The target is a bacterial acyl carrier protein.

Target sequence: MEKEEIFNKIADIISDQFDVERSTITETLNFKTDLDADSIDFVEFVLELEDTFNAEISDEDAEKLNTIDEAVNYILAQQSK

Starting nanobody, numbered sequentially along the chain: QVQLVETGGGLVQPGGSLRLSCAASGFFFSFLGYGWARQVPGKGLEWVSYISDDGETYYQDSVKGRFTISRDNAKSTVYLQMNSLKPEDTAVYYCATMFYLRHRGELRESWGQGTQVTVSS

Backbone model:
């Protein structure tokens, strides 16, 4: 799966889950500062990432993901395994 | 999926102490709150204590000042320090977590198998 496709899927999830205008979502969006989300909202977001990309995201790795670009790169790296 | 395993139960005399441990495995330990509940013989299940994801603690009145809940996120472990134990504290103690995924419409809950605490002469 290519980087642009991964970004688009993540942006669609964010737009749907957090009611954010899709056209305003960029690679630099920060999940923890730019969204009105509590810790459970973030857990739900990570679960959706795992389901969408058939991925495993540890607690440690999830805590380090702050931006869409970081999440995209994480998923790319996991797919090369 | 969170899996929980309690340890530290046993037989202790009145006035004694025990420390229960709840080892969590699976994802999201640092994002979740955890609680202890107990099944008292002849009574229903009752909550005992709760610790939030950011470390705020809550206690049932009957254990306040005697029990201390804590967490170690690096070890994915929740503790219940039980001091000044009384016969009425005799129960099976369960560790649990419960949270609601509002966009999925799902309640997620996990309970351990329980550990027996017996306070008797």
């Amino acid at each position: 799966m290519e980087k642009e496709e991964i970004f688009n899927k993540i942006a669609d999830i964010i737009s749907d889950q957090f009611d954010v205008e899709r056209s305003t979502i960029t690679e630099t969006l920060n999940f923890k500062t730019d969204l009105d989300a509590d810790s459970i909202d973030f857990v739900e977001f990570v679960l959706e990432l795992e389901d969408t990309f058939n991925a495993e995201i540890s607690d440690e790795d999830a805590e380090k993901l702050n931006t869409i670009d970081e999440a995209v790169n994480y998923i790319l790296a996991q797919q090369s395994k | 999926q969170v899996q929980l395993v309690e340890t530290g139960g046993g037989l202790v005399q009145p006035g004694g102490s025990l420390r229960l441990s709840c080892a969590a495995s699976g994802f999201f330990f640092s994002f979740l709150g955890y609680g202890w509940a107990r099944q008292v013989p002849g009574k229903g299940l009752e909550w005992v204590s709760y610790i939030s994801d950011d470390g705020e603690t809550y206690y049932q009145d009957s254990v306040k000042g005697r029990f201390t809940i804590s967490r170690d996120n690096a070890k994915s472990t929740v503790y219940l320090q039980m001091n000044s134990l009384k016969p009425e504290d005799t129960a099976v103690y369960y560790c649990a977590t419960m949270f609601y995924l509002r966009h999925r419409g799902e309640l997620r809950e996990s309970w351990g198998q329980g550990t027996q605490v017996t306070v008797s002469s």

All structures and binding effects described here are computed predictions, not measurements.

## Step 1

Once F28Y+S30L+R102D is introduced, the interaction is predicted to weaken. In the starting nanobody, our first template, CDR1's Phe28 rests on target Val43, Val46 and Leu47, and Ser30 hydrogen-bonds to target Glu63. CDR3's Arg102 forms a salt bridge with target Asp41, which aspartate would probably repel. The variant has no reliable pose, so its contacts are unknown.

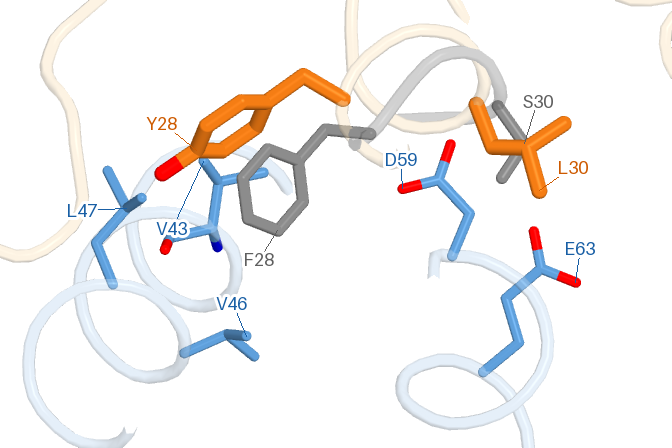
F28Y and S30L overlaid on the template's pose near target Val43, Leu47 and Glu63, with old side chains gray, new ones orange and target residues blue. Here and below, any dashes link polar atoms that lie close in one sampled model; the text follows the consensus of the predictions, so the two can differ.

## Step 2

F31L+R104Y is flagged with lower predicted affinity. CDR1's Phe31 lies against target Ser39, Phe42, Val43 and Glu63, while CDR3's Arg104 pairs with target Glu48 and Asp51. Leucine offers less surface and tyrosine has no positive charge. Either could explain why no dependable pose emerges.

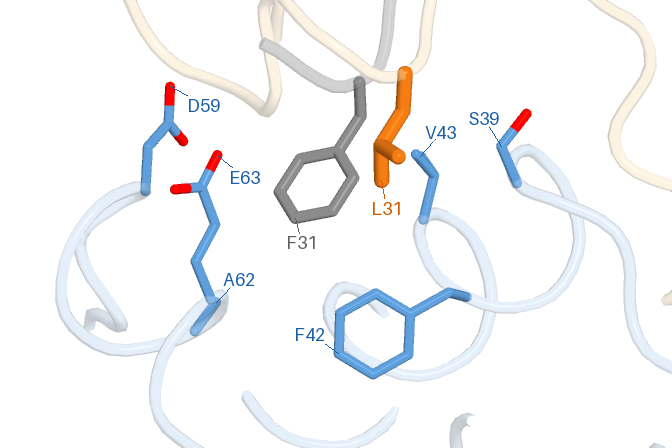
F31L with target Ser39, Phe42, Val43 and Glu63.

## Step 3

For the S30N+F99V variant, predicted affinity falls relative to the template. CDR3's Phe99 covers target Ile40, which a short valine may struggle to reach. Asparagine could in principle keep Ser30's hydrogen bond, but the pose is too uncertain to tell.

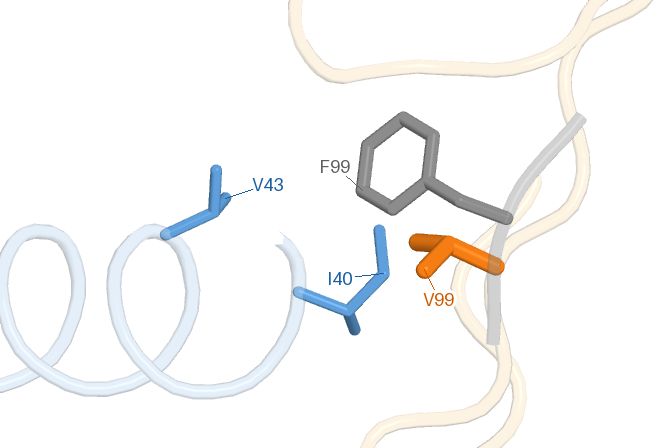
F99V with target Ile40 and Val43.

## Step 4

With F99Y+Y100R, the modelled interaction weakens. Both binder positions sit by target Ile40, Phe99 firmly and Tyr100 only just. The first mutation keeps a ring, while the second puts a charge near a hydrophobic side chain. Without a credible pose, the cause stays open.

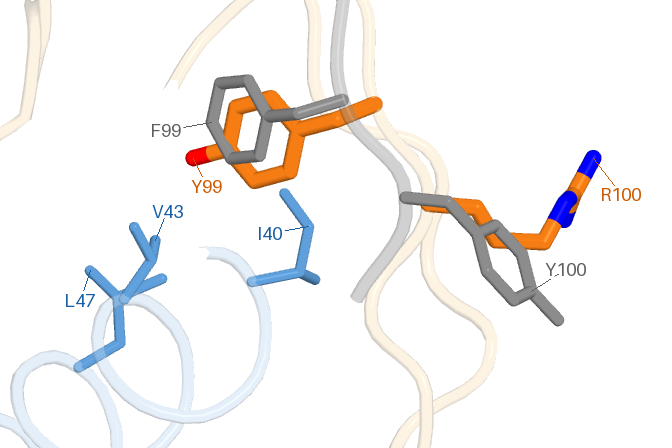
F99Y and Y100R with target Ile40, Val43 and Leu47.

## Step 5

The affinity prediction for F99L+L101D+R104K points down, and the placement is unreliable. The binder's Leu101 lies against target Glu44, so aspartate would bring like charges together. Lysine keeps Arg104's charge but lacks its broad hydrogen-bonding group, and leucine removes the ring over target Ile40. Any of these may contribute.

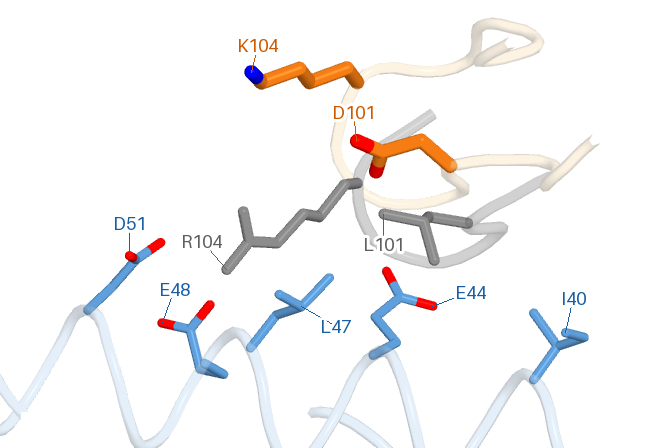
R104K and L101D overlaid on the template's pose near target Glu44, Glu48 and Asp51.

## Step 6

For L32Q+R104N, expected affinity drops below the template's. CDR1's Leu32 only grazes target Ile40, whereas Arg104 reaches target Glu44, Leu47, Glu48 and Asp51. A short, neutral asparagine cannot make its salt bridges, which makes R104N the likelier culprit, though no trustworthy pose confirms this.

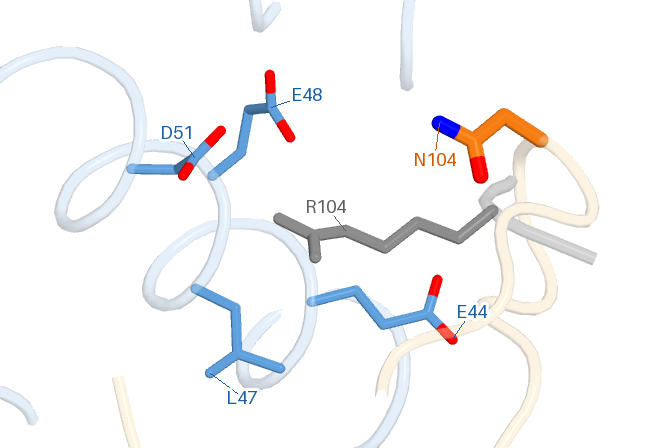
R104N with target Glu44, Leu47, Glu48 and Asp51.

## Step 7

Once F27N+S30R+L101H is introduced, predicted binding weakens. The mutations remove CDR1's Phe27 ring from target Ile57, lengthen the side chain facing target Glu63 and put a polar ring by target Glu44. Arginine seems a reasonable partner for glutamate, but the model finds no convincing pose, and the three effects cannot be separated.

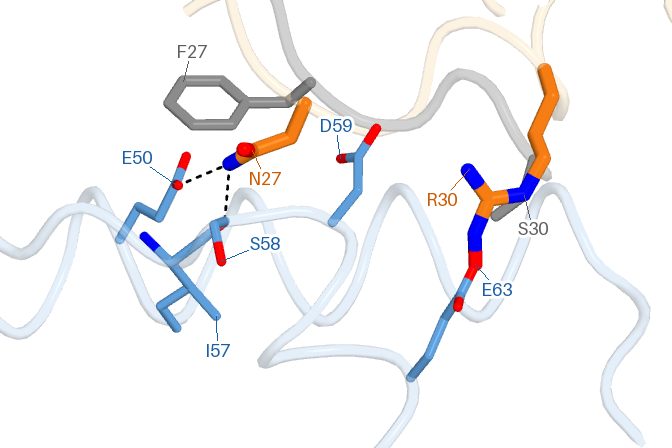
F27N and S30R with target Glu50, Ile57 and Glu63.

## Step 8

F27W+F28V+S30N also gets a downward call on predicted affinity, with the pose unresolved. Tryptophan adds bulk by target Ile57, and the binder's Ser30 is again exchanged beside target Glu63. Valine probably covers less of the target's Val43, Val46 and Leu47 patch than Phe28 does.

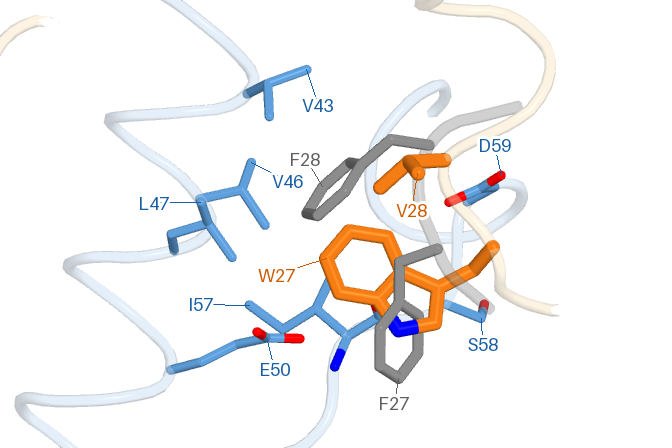
F27W and F28V overlaid on the template's pose near target Val43, Val46, Leu47 and Ile57.

## Step 9

For F27K+R108N, predicted affinity rises sharply. Where Phe27 simply leans on target Ile57, Lys27 forms a salt bridge with target Glu50 and hydrogen-bonds to the Ile57 backbone. A long, positive side chain seems to suit this acidic edge.

In CDR3, Arg108 only brushes target Leu47, and Asn108 makes no lasting contact. The contacts therefore point to Lys27, although the mutations are not tested separately. This variant becomes the template.

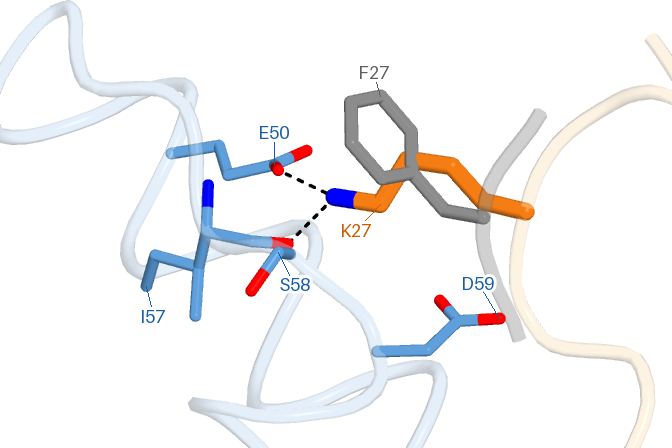
F27K with target Glu50, Ile57, Ser58 and Asp59.

## Step 10

With F29M+D53N, the predicted interaction is essentially unchanged. CDR1 position 29 hydrogen-bonds to target Asp59 through its backbone, which methionine does just as phenylalanine did. In CDR2, Asp53's hydrogen bond to target Ser39 fades to a marginal contact with Asn53, suggesting it matters little. Neither mutation is kept.

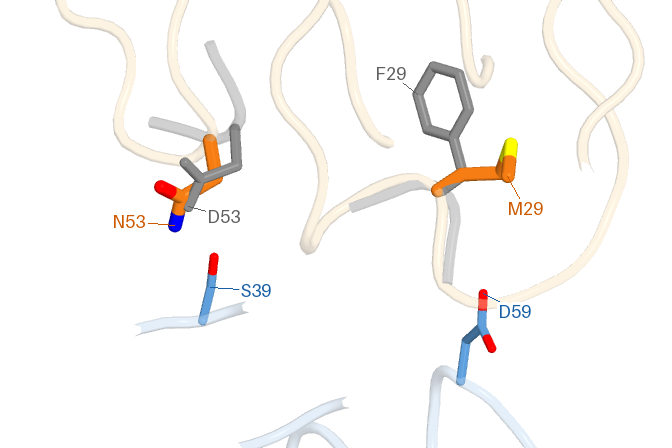
F29M and D53N with target Ser39 and Asp59.

## Step 11

Predicted affinity for K27A+F28R+Y100G comes back far lower, with no reliable pose. Alanine cannot make Lys27's salt bridge to target Glu50, and arginine puts a charge where Phe28 meets the target's hydrophobic patch. Glycine at position 100 gives up little contact but may loosen CDR3.

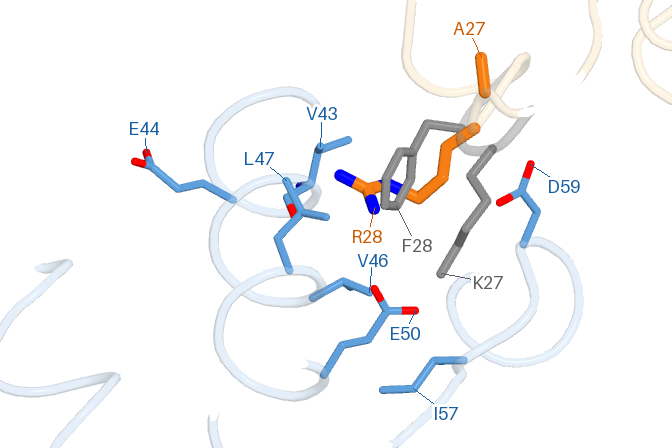
F28R and K27A overlaid on the template's pose near target Val43, Val46, Leu47 and Glu50.

## Step 12

For F28V+F31L+Y100D, modelled affinity falls steeply. The binder's Phe28 and Phe31 share target Val43 and together cover much of its surroundings, so shrinking both plausibly undermines the hydrophobic core. Asp100 also adds negative charge near an acidic protein. The pose is too uncertain to check either idea.

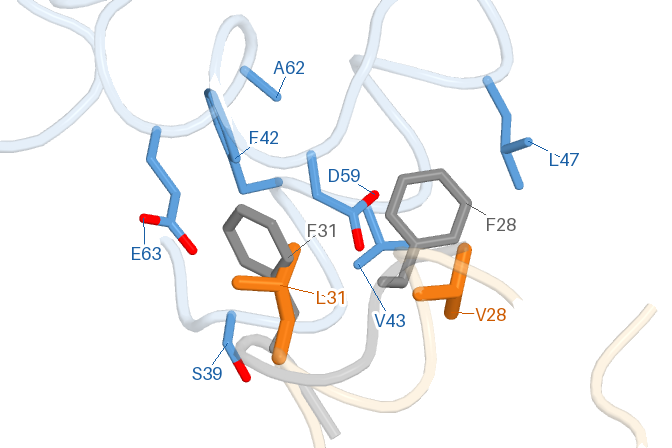
F31L and F28V overlaid on the template's pose near target Phe42, Val43 and Leu47.

## Step 13

Once F99Y+H103E+G105N is introduced, the interaction is predicted to strengthen. Tyr99 covers target Ile40 as phenylalanine did, and CDR3 position 105 has no stable contact before or after. Glu103 keeps His103's packing on target Gln17 and Glu44 and its backbone hydrogen bond to Glu44, but drops the other hydrogen bonds to those residues. The binder's Arg104 also stops packing against Glu44.

These contacts do not explain the gain. Tyr99 is evidently tolerated here, which casts some suspicion on Y100R in step 4. All three mutations enter the template.

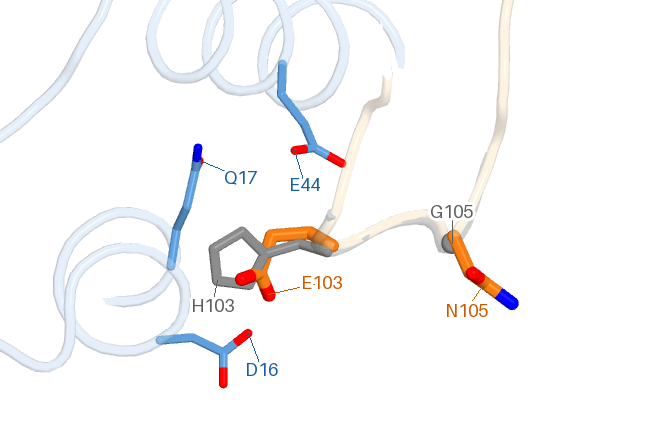
H103E and G105N with target Asp16, Gln17 and Glu44.

## Step 14

S30D+L32P is flagged with a large drop in predicted affinity. Aspartate replaces Ser30's hydrogen bond to target Glu63 with likely repulsion. Leu32 has little contact to lose, but proline could distort the backbone right beside the binder's Phe31. No dependable pose is available to distinguish these explanations.

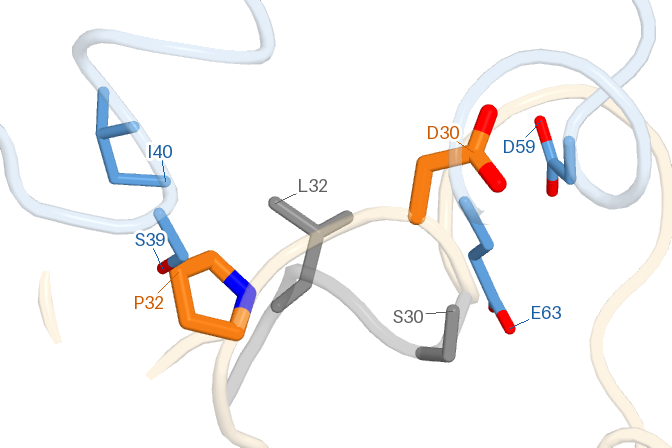
L32P and S30D overlaid on the template's pose near target Ser39, Ile40 and Glu63.

## Step 15

For K27F+F31Y+E103F, predicted affinity falls far below the template's. Phe27 gives up lysine's bonds to target Glu50 and Ile57 and settles on target Val43 and Leu47. The binder's Phe28 trades Leu47 for target Ala62. Tyr31 loses the backbone hydrogen bond to target Ser39 and the packing on target Ala62 and Glu63.

In CDR3, Phe103 adds target Phe18 and Asp41, and Arg104 regains packing on target Glu44, but Tyr99 leaves target Ile40. The new packing apparently cannot make up for the losses.

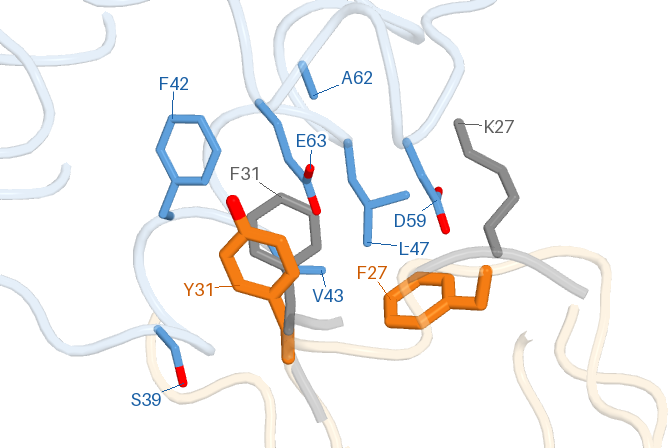
F31Y and K27F with target Ser39, Phe42, Val43 and Leu47.

## Step 16

With Y99D+R102G+R104L, the modelled interaction weakens greatly and the pose becomes unreliable. Removing both binder arginines rules out their salt bridges to target Asp41, Glu48 and Asp51, while aspartate replaces the ring on target Ile40. CDR3 probably loses both its charge complementarity and a hydrophobic foothold.

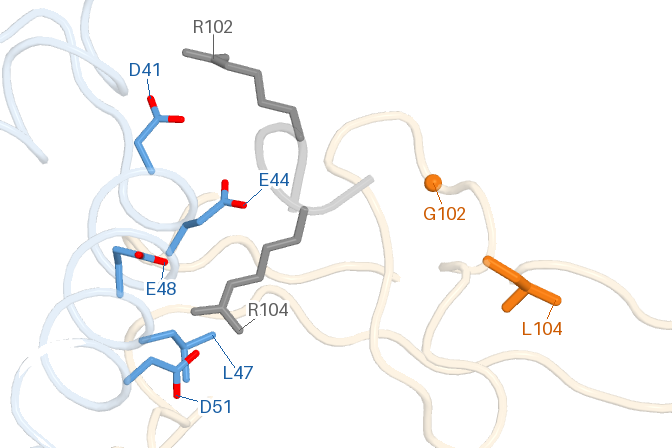
R104L and R102G overlaid on the template's pose near target Asp41, Glu48 and Asp51.

## Step 17

The affinity prediction for F28L+F31H is sharply down. Leu28 keeps target Val43 and Val46 and gains packing on target Phe42 and Asp59, but loses target Leu47. His31 gains a hydrogen bond to target Glu63 while losing target Ala62 and the backbone bond to target Ser39. Both side chains still touch plenty, so the likely problem is a poorer fit from smaller residues.

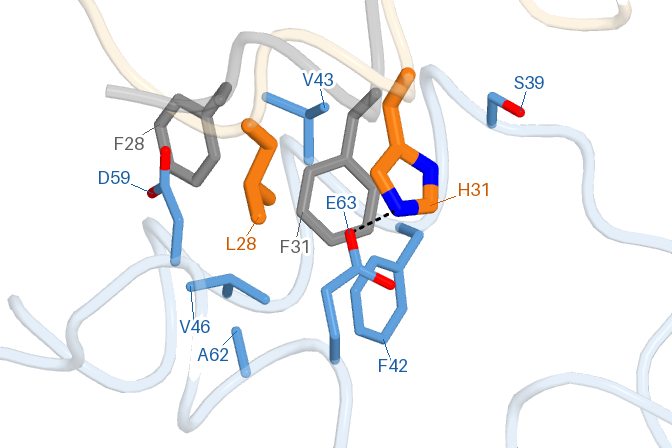
F31H and F28L with target Phe42, Val43, Val46 and Glu63.

## Step 18

For S30R+F31W, predicted affinity rises. Arg30 turns serine's hydrogen bond with target Glu63 into a salt bridge and also packs against it. Trp31 keeps all of Phe31's contacts, including the backbone bond to target Ser39, and extends to target Asp59.

Matched charge and a broader ring could both help, so neither gets sole credit. S30R also appears in step 7, where its companion mutations or the earlier template may have masked a benefit. Both mutations join the template.

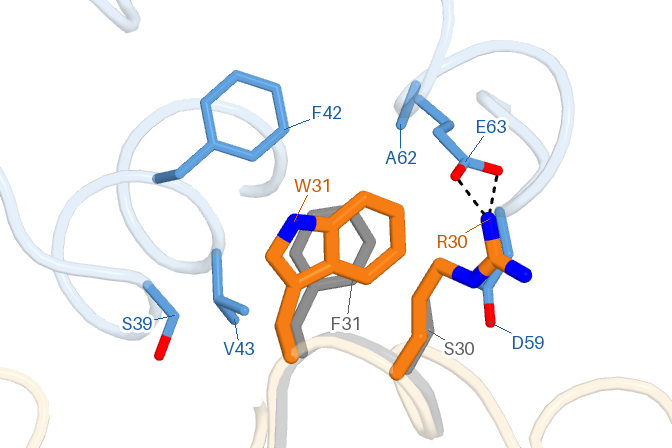
F31W and S30R with target Ser39, Phe42, Val43, Asp59 and Glu63.

## Step 19

Once E56S+N108H is introduced, predicted binding stays about the same. Neither CDR2 position 56 nor CDR3 position 108 holds a persistent target contact before or after, which fits the flat result. The template is retained.

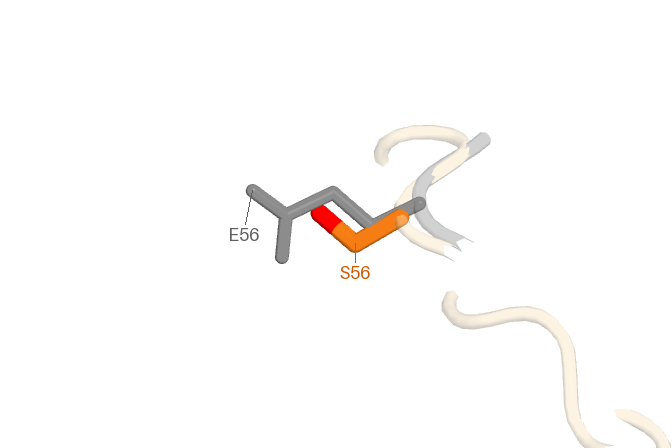
E56S, with no target residue close enough to be drawn.

## The final design and what the target favors

The best design is the step 18 template, carrying F27K+S30R+F31W+F99Y+H103E+G105N+R108N. It is predicted to bind far better than the starting nanobody, and its interface is modelled with confidence.

Final sequence: QVQLVETGGGLVQPGGSLRLSCAASGKFFRWLGYGWARQVPGKGLEWVSYISDDGETYYQDSVKGRFTISRDNAKSTVYLQMNSLKPEDTAVYYCATMYYLRERNELNESWGQGTQVTVSS

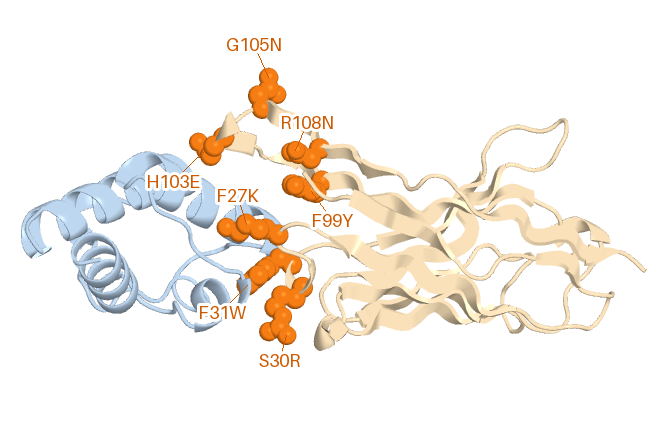
The final complex, with the target pale blue, the binder pale orange and side chains that differ from the start as orange spheres.

The predictions favor an aromatic core bordered by positive charges. The binder's Phe28 covers target Val43, Val46 and Leu47, Trp31 spreads across target Ser39, Phe42, Val43, Asp59, Ala62 and Glu63, and phenylalanine or tyrosine at 99 covers target Ile40. Around them, Lys27 pairs with target Glu50, Arg30 with Glu63, Arg102 with Asp41, and Arg104 with Glu48 and Asp51. Leu101 packs against target Glu44, which also hydrogen-bonds to the backbone of binder residues 102 to 104. Binder positions 29, 53, 56 and 108 appear more forgiving.

The models argue against smaller side chains at 28, 31 or 99, replacing Arg102 or Arg104, and acids at 30, 101 or 102. Negative charge is not excluded everywhere, as Glu103 shows. Because every step combines mutations, these preferences remain inferences from patterns across variants.